Reading an antibody interface on a Holliday junction resolvase

The binder covers a strongly basic surface, where arginines from a helix and a neighboring loop sit among a few small or polar residues. The target is a Holliday junction resolvase, an enzyme that cuts four-way DNA junctions. The binder is an antibody Fv, one heavy and one light variable domain. Every structure and outcome below is computed, not measured in a laboratory.

Target sequence: MKRSFNRDEFVGSLDSRQKGARYERELARKFRAEGYDARRGQQYCGANGDADVVGLPGIHVEAKRVDRLQLQNAMDQAVRDARPGELPAVFHRKNNCKTLVTMRIDDWFKIYREWEAGNEVD
Starting design: VH: QVQLQESGPGLVQPSQSLSITCTVSGFSLTSFSVHWVRQSPGKGLEWLGVITNNGKPFYNAAFISRLSISKDNSKSQVFFKMNSLQTNDTAIYFCVRPKQGSPSFAYWGQGTLVTVSA VL: DVLMTQTPLSLPVSLGDQASISCRSSQTLLLDGKTNLLEWYLQKPGQSPKLLIYKGSNRFSGVPDRFSGSGSGTDFTLKISRVEAADLGVYYCFQLYDDPYTFGGGTKLEIK

Co-folded model of the target and the binder:
Amino acid sequence: MKRSFNRDEFVGSLDSRQKGARYERELARKFRAEGYDARRGQQYCGANGDADVVGLPGIHVEAKRVDRLQLQNAMDQAVRDARPGELPAVFHRKNNCKTLVTMRIDDWFKIYREWEAGNEVD
Amino acid sequence: QVQLQESGPGLVQPSQSLSITCTVSGFSLTSFSVHWVRQSPGKGLEWLGVITNNGKPFYNAAFISRLSISKDNSKSQVFFKMNSLQTNDTAIYFCVRPKQGSPSFAYWGQGTLVTVSA
Amino acid sequence: DVLMTQTPLSLPVSLGDQASISCRSSQTLLLDGKTNLLEWYLQKPGQSPKLLIYKGSNRFSGVPDRFSGSGSGTDFTLKISRVEAADLGVYYCFQLYDDPYTFGGGTKLEIK
Repeated sequence: MKRSFNRDEFVGSLDSRQKGARYERELARKFRAEGYDARRGQQYCGANGDADVVGLPGIHVEAKRVDRLQLQNAMDQAVRDARPGELPAVFHRKNNCKTLVTMRIDDWFKIYREWEAGNEVD
Repeated sequence: QVQLQESGPGLVQPSQSLSITCTVSGFSLTSFSVHWVRQSPGKGLEWLGVITNNGKPFYNAAFISRLSISKDNSKSQVFFKMNSLQTNDTAIYFCVRPKQGSPSFAYWGQGTLVTVSA
Repeated sequence: DVLMTQTPLSLPVSLGDQASISCRSSQTLLLDGKTNLLEWYLQKPGQSPKLLIYKGSNRFSGVPDRFSGSGSGTDFTLKISRVEAADLGVYYCFQLYDDPYTFGGGTKLEIK
């Protein structure tokens, strides 16, 4: 197995930044289809600290469009960047795959308990 | 009752700035975004931008160099400012709120006519 | 920007007629093969626009069932099965697929 010849050249490439921006637009569209007034968090690429997609109440969205995701690193970033009271979530997709959402288990249970309680209404 | 009402200057001279205040009632600006749309004879309906519930503005790229949107949550007011007006900026300006649970524009103000006349 | 093209520009009808209004977008509005991010609005004279149809074909609350939206992707149609006086005004299609959001140029529904 051969390593990539120059890992730093793959990480900062302009193609990678454009791919990320396209994914953020894709997520914003999905959120709008789900009923949220969502859009990309920045009008310029390369924003620091802000959610990659805004308009999903109570959730800090980190968007990752990569084939080999370092998931714990992405999750740690989402935790650092989330505002107080927000639940950090990583939305991520590989080539030819559907988007997955990753959350910390305690945060997931905050959502699950609300969903479960709503089902008891009947 | 959800209501939005625009208050603007009516008449503006070319090269001057436009300021419009949208006063809202029946909902909190901390819970909903407010959009701005204008309607002109030349270009019909145009989306200009939005201010989110958290107070972050986003603009149509065609207007970003001269448009500023802000708000005061405690006064239930959204502020629209556009610089360097020209005659083709003559339009009815609306503030608009999405429906709860949807991005659709369910609640519109009555609109305020702004005429830019040399 | 997504260009939204409506035809016709003006549509004269008699009351009771069926009316059909077309909207074409410069790119697909269909998300994931499932959801069209396309809406229809009616602006009656002297009023603000009002939402009629969302997601291409869903009637908003209180909209009569004589209004129907159809089409997908880049080609959309609004039909009114029996035009009433209250239906007169300008109809706009609207896309929220890409930023900036854009409207069609409008179709004026008016009496012959």

Residues are counted sequentially along each chain shown, not by an antibody numbering scheme. Binder residues are marked heavy or light; all others belong to the target.

In the starting model, the light chain covers the helix: light Asp98 forms a salt bridge with Arg29, and light Leu37 rests on Arg29 and Ala33. The heavy chain covers the loop: heavy Ser33 and His35 hydrogen-bond to Asp37, and heavy Pro103 lies against Arg32, Gly35, Tyr36 and Asp37. Each variant below is compared with the current lead, at first this starting design.

1. Q: What happens when heavy Ser102Gly, in CDR-H3, is combined with light Leu96Tyr and Asp98Trp, in CDR-L3? Heavy Ser102 pairs backbone to backbone with Gly35. Light Leu96 touches Arg32 and hydrogen-bonds to it through its backbone, while light Asp98 holds its salt bridge with Arg29.
A: The variant is predicted to bind much worse, and the current lead stays. The model finds no placement it trusts for the new residues, so no new contacts can be read. Asp98Trp removes a negative charge facing an arginine, which probably hurts, but the three changes cannot be separated here.

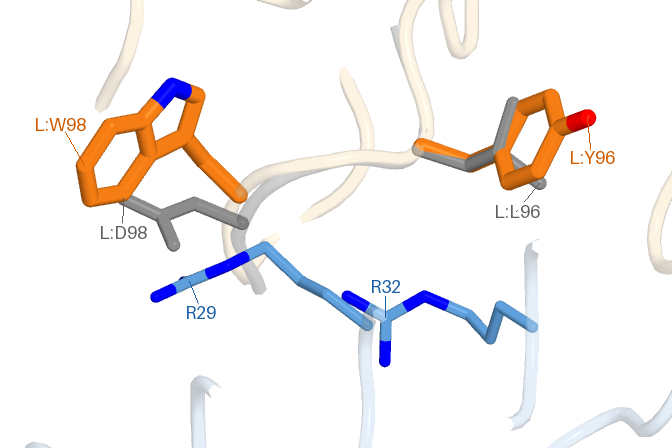
Light Leu96Tyr and Asp98Trp near Arg29 and Arg32 of the target, with the old side chains in gray, the new ones in orange and the target's residues in blue. In every panel, a dashed line is a polar contact in that particular model; the description keeps to bonds found in a majority of the models.

2. Q: Can heavy Gly101, near the tip of CDR-H3, become threonine? The glycine makes only marginal contact with Gly35, and Gly101Thr is the sole change.
A: This change is disfavored by the calculation, so the lead is kept. Threonine's position at the interface is not predicted with confidence, and the contacts do not explain the loss. Added bulk in the loop is one possible cause, no more.

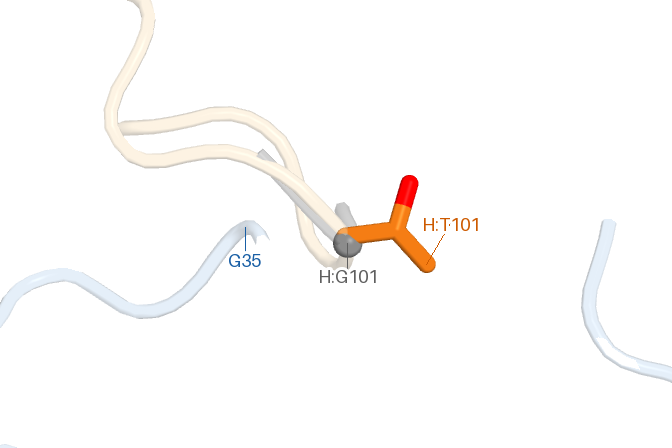
Heavy Gly101Thr beside Gly35 of the target.

3. Q: What does light Leu96 contribute by itself? Light Leu96Gly removes the side chain that touches Arg32, at a position that also hydrogen-bonds to Arg32 through its backbone.
A: The loss is predicted to be highly damaging, and the lead does not change. No reliable placement emerges for the glycine. Since this is a single change, the result does belong to this position; glycine's missing side chain and greater flexibility are the likely reasons.

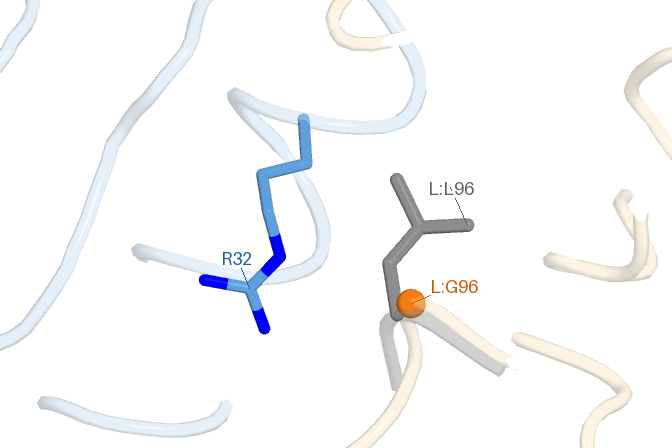
Light Leu96Gly beside Arg32 of the target.

4. Q: How does heavy Ser33Asn, in CDR-H1, alter the grip on Asp37? The serine already makes one hydrogen bond to that residue.
A: The change is predicted to be helpful, and Asn33 is carried forward in a new current lead. The asparagine hydrogen-bonds to both the side chain and the backbone of Asp37 and also rests against it. A longer polar side chain with an amide group probably suits this acidic loop residue better than a short hydroxyl.

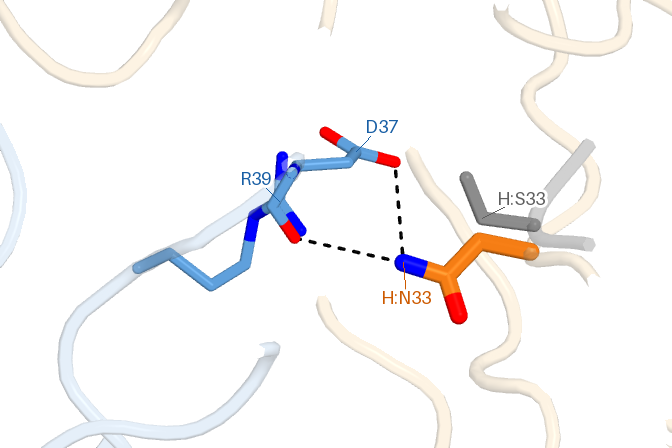
Heavy Ser33Asn with Asp37 and Arg39 of the target.

5. Q: What if heavy Ser102Gly returns, this time with light Leu37Ile in CDR-L1? Heavy Ser102 holds its backbone pairing with Gly35, and light Leu37 covers Arg29 and Ala33.
A: The pair is less likely to bind, by the model, and neither change is kept. Glycine preserves the backbone pairing, while isoleucine still touches Arg29 but loses Ala33. That lost nonpolar contact may matter, though the pair leaves the cause unsettled.

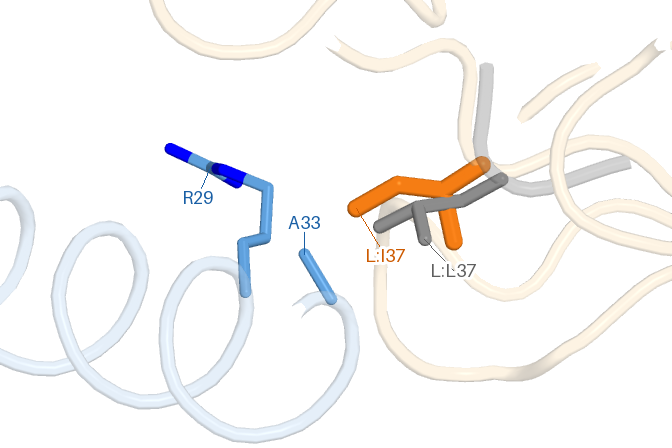
Light Leu37Ile with Arg29 and Ala33 of the target.

6. Q: How does the interface respond to heavy Pro57Asn in CDR-H2, heavy Pro103Ile in CDR-H3 and light Tyr101Trp in CDR-L3 together? Heavy Pro57 only grazes Gln43. Heavy Pro103 lies against Arg32, Gly35, Tyr36 and Asp37, and light Tyr101 covers Arg32 and hydrogen-bonds to Arg39.
A: Together they are predicted to be severely damaging, so the lead stands. The model gives no dependable placement for any of the three. Tryptophan lacks tyrosine's hydroxyl and isoleucine lacks proline's rigid ring; either could contribute, but the variant does not say which.

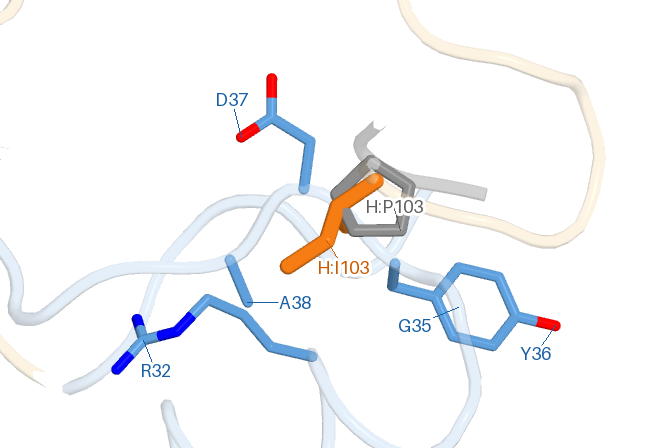
Heavy Pro103Ile with Arg32, Gly35, Tyr36, Asp37 and Ala38 of the target.

7. Q: What do heavy Gly101Phe in CDR-H3 and light Asp99Glu in CDR-L3 do as a pair? In the current lead, heavy Gly101 still makes slight contact with Gly35, and light Asp99 only brushes Arg39.
A: The pair is favored by the calculation, and both changes enter the lead. Glu99 now rests against Arg39 and forms a salt bridge with it, while Phe101 touches Gly35 no more than the glycine did. Heavy Ile64 loses its contact with Gln43. Glutamate's extra length plausibly helps its charge reach the arginine, but Phe101's share remains unknown.

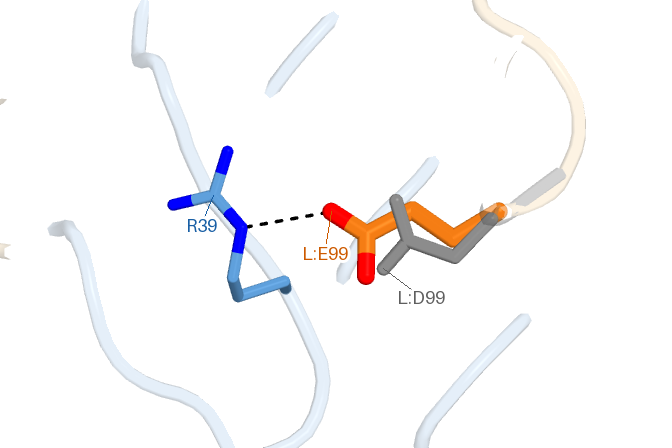
Light Asp99Glu beside Arg39 of the target.

8. Q: Does a change matter where the binder has no lasting contact? Heavy Asn53Asp, in CDR-H2, replaces a residue with no stable partner on the target.
A: It is predicted to be advantageous, and Asp53 joins the lead. The aspartate gains no stable contact either, so the contacts do not account for the improvement. A negative charge near such a basic surface may help at longer range, but that is only an inference.

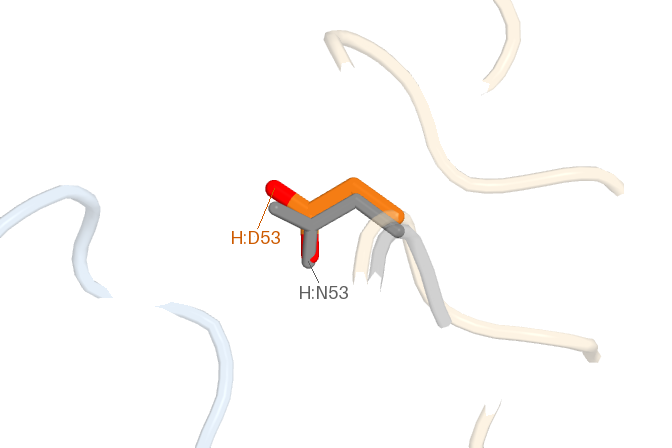
Heavy Asn53Asp, with no target residue close enough to be drawn.

9. Q: Can two larger side chains extend the heavy chain's contacts? Heavy Thr52Tyr, in CDR-H2, replaces a residue that scarcely meets Arg39, and heavy Pro103Gln replaces the proline resting on Arg32, Gly35, Tyr36 and Asp37.
A: By the model, this variant is much less likely to bind, and the lead is unchanged. Yet it adds contacts: Tyr52 reaches Arg39, Val54, Gly55 and the backbone of Asp37, and Gln103 hydrogen-bonds to Asp37 and pairs with Gly35 through its backbone. Meanwhile, heavy Asn33 loses its bond to the backbone of Asp37, and heavy Val50 leaves Arg39. Those losses may contribute, but the contacts alone do not explain so large a drop.

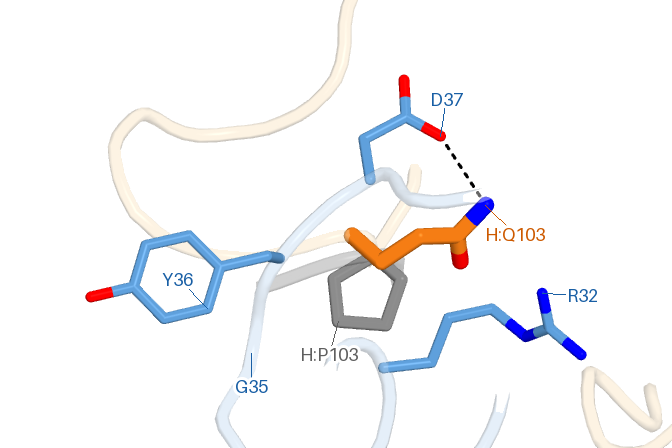
Heavy Pro103Gln with Arg32, Gly35, Tyr36 and Asp37 of the target.

10. Q: What follows from heavy Lys99Gly in CDR-H3, light Gly56Ala in CDR-L2 and light Tyr97Trp in CDR-L3? The first two positions have no stable target contact. Light Tyr97 rests on Arg29 and hydrogen-bonds to Arg29 and Arg32 through its backbone.
A: The combination is predicted to bind better, and all three changes are carried forward. Trp97 keeps every contact the tyrosine had, and light Tyr101 gains a hydrogen bond to Arg32. Losing a positive charge at heavy 99 could ease repulsion from this basic surface, but the benefit cannot be assigned to any one change.

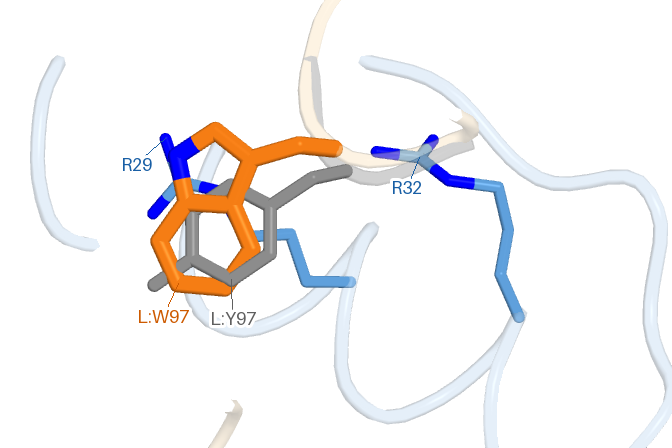
Light Tyr97Trp with Arg29 and Arg32 of the target.

11. Q: How do heavy Pro57Val, heavy Ser102Asp and light Leu37Tyr fare together? Heavy Pro57 has a marginal contact with Gln43, heavy Ser102 pairs with the backbone of Gly35, and light Leu37 covers Arg29 and Ala33.
A: They are strongly disfavored by the calculation, so the lead remains. Tyr37 gains contact with Arg32 and hydrogen bonds to the backbones of Arg29 and Ala33, but Asp102 loses the pairing with Gly35 and Val57 has no stable contact. The whole binder also shifts, and heavy Lys56, heavy Phe58 and light Lys55 each lose a contact. Local gains from the larger tyrosine evidently do not make up for this, though no single change can be blamed.

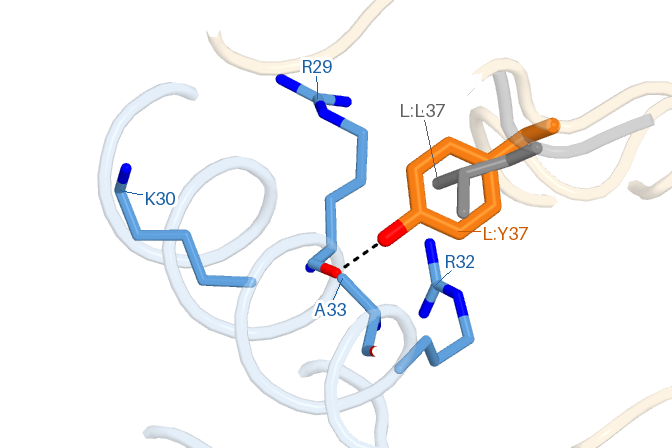
Light Leu37Tyr with Arg29, Lys30, Arg32 and Ala33 of the target.

12. Q: Can CDR-H2 be rebuilt with heavy Val50Gln, Thr52Ile and Asn54Tyr? Val50 rests on Arg39, Thr52 barely meets it, and Asn54 has only a slight contact with Arg83.
A: The swap is predicted to be tolerated, with about the same standing, and the lead keeps its own residues. Gln50 has only weak contact with Asp37 and Arg39, while Ile52 reaches Val54 and Tyr54 covers Arg83. Light Glu99 trades its salt bridge with Arg39 for one with Arg32. New nonpolar and aromatic contacts may offset the weaker hold on Arg39.

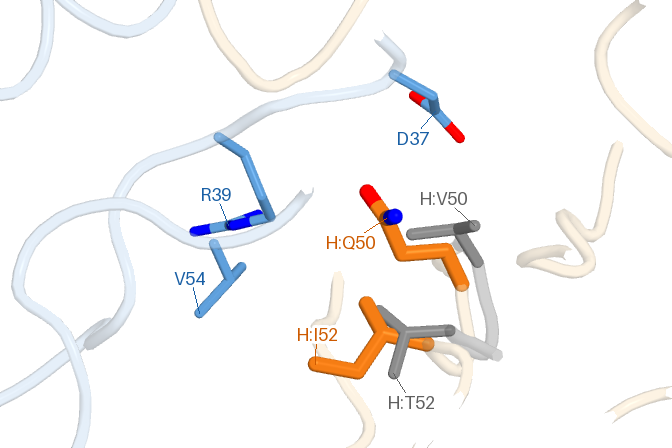
Heavy Val50Gln and Thr52Ile with Asp37, Arg39 and Val54 of the target.

13. Q: Would an acid serve better than an aromatic ring at light 101, in CDR-L3? Light Tyr101Asp replaces a tyrosine that covers Arg32 and hydrogen-bonds to it.
A: It is predicted to bind worse, and the tyrosine stays in the lead. Asp101 does form a salt bridge with Arg39, but light Glu99 loses its own bridge there and light Lys55 no longer rests on Ala33. The new acid seems largely to replace an existing charge pair while giving up the tyrosine's contact with Arg32.

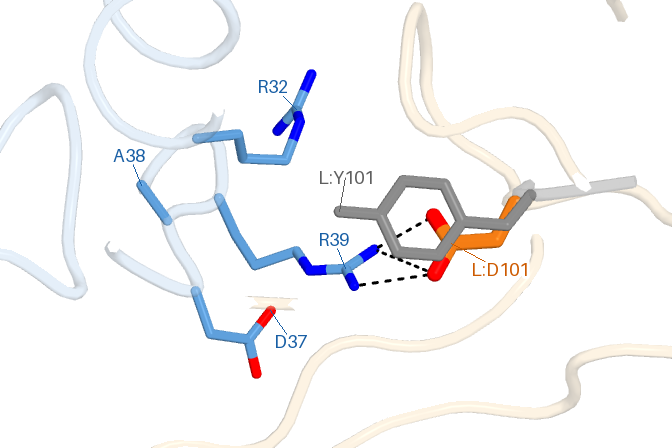
Light Tyr101Asp with Arg32, Asp37, Ala38 and Arg39 of the target.

14. Q: Is the proline at heavy 98, in CDR-H3, essential? Heavy Pro98Thr changes a residue that rests against Asp37.
A: The change is predicted to be harmless, ranking about level with the lead, which is retained. Threonine also rests against Asp37, and this preserved contact probably explains the small effect.

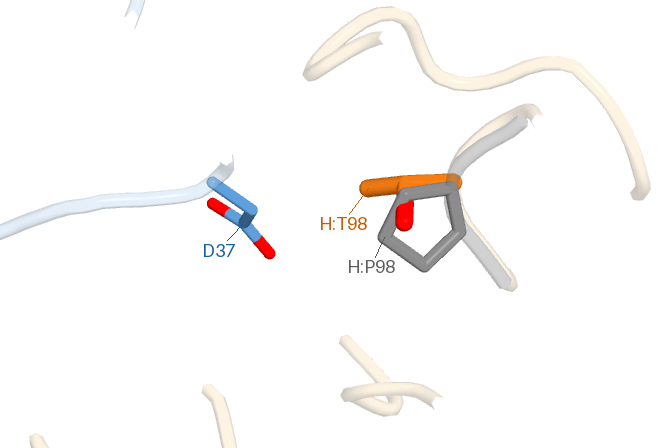
Heavy Pro98Thr beside Asp37 of the target.

15. Q: What do heavy Val34Ile in CDR-H1 and heavy Asn54Thr and Lys56Ser in CDR-H2 change? Val34 has no stable target contact, and Asn54 is only marginally near Arg83. Lys56 forms a salt bridge with Asp50 and hydrogen-bonds to the backbone of Gly41.
A: The model sees little difference, and the lead is not replaced. Ser56 keeps a hydrogen bond to Asp50 but loses the charge pair and the link to Gly41; heavy Ile64 gains contact with Gln43. Ile34 and Thr54 add nothing notable. The remaining polar contact may soften the loss of lysine's charge.

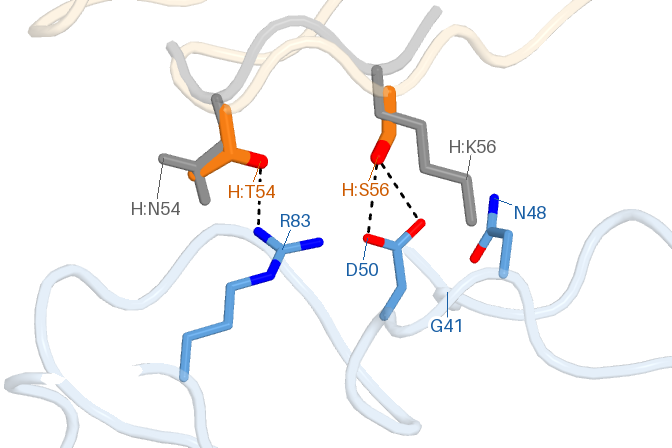
Heavy Lys56Ser and Asn54Thr with Gly41, Asn48, Asp50 and Arg83 of the target.

The best design overall is therefore the lead set by the tenth variant. It carries heavy Ser33Asn, Asn53Asp, Lys99Gly and Gly101Phe, with light Gly56Ala, Tyr97Trp and Asp99Glu, and is predicted to bind far better than the starting design.

Final design: VH: QVQLQESGPGLVQPSQSLSITCTVSGFSLTSFNVHWVRQSPGKGLEWLGVITDNGKPFYNAAFISRLSISKDNSKSQVFFKMNSLQTNDTAIYFCVRPGQFSPSFAYWGQGTLVTVSA VL: DVLMTQTPLSLPVSLGDQASISCRSSQTLLLDGKTNLLEWYLQKPGQSPKLLIYKASNRFSGVPDRFSGSGSGTDFTLKISRVEAADLGVYYCFQLWDEPYTFGGGTKLEIK

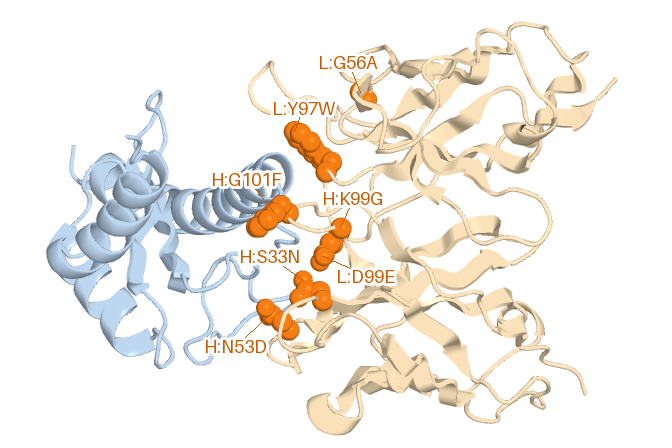
The whole final complex, with the target in pale blue, the binder in pale orange and the side chains that differ from the start as orange spheres.

What this target wants from a binder, as far as the predictions favor anything, is acidic and aromatic light-chain residues over its arginines and a well-fitted heavy chain around Asp37. At light 99, glutamate pairs with Arg39 more firmly than aspartate, though its benefit was seen only alongside heavy Phe101. Light Asp98 pairs with Arg29 and is worth keeping, although its replacement was tested only in a group. Light Leu96 has the clearest support, since glycine alone is strongly disfavored there. Light 101 favors tyrosine over aspartate, and light 97 accepts tryptophan within a helpful group. Leucine remains the safest choice at light 37, where both alternatives appeared in losing combinations.

On the heavy chain, asparagine at 33 is the best-supported change, because it was tested alone and strengthens the hold on Asp37. Proline at 103 is best left in place: isoleucine and glutamine both came in much weaker combinations. Position 98 tolerates threonine, and CDR-H2 accepts several substitutions without clear gain. At heavy 101, threonine alone is disfavored, while phenylalanine appears in a favored pair.

The broader caution is to avoid trading an established contact for a new one merely because the new one looks stronger. Several variants gained hydrogen bonds or salt bridges and still ranked lower, while aspartate at heavy 53 helped without any visible contact. Counting contacts is therefore not enough to predict the outcome here, and only experiment can show whether any of these designs binds.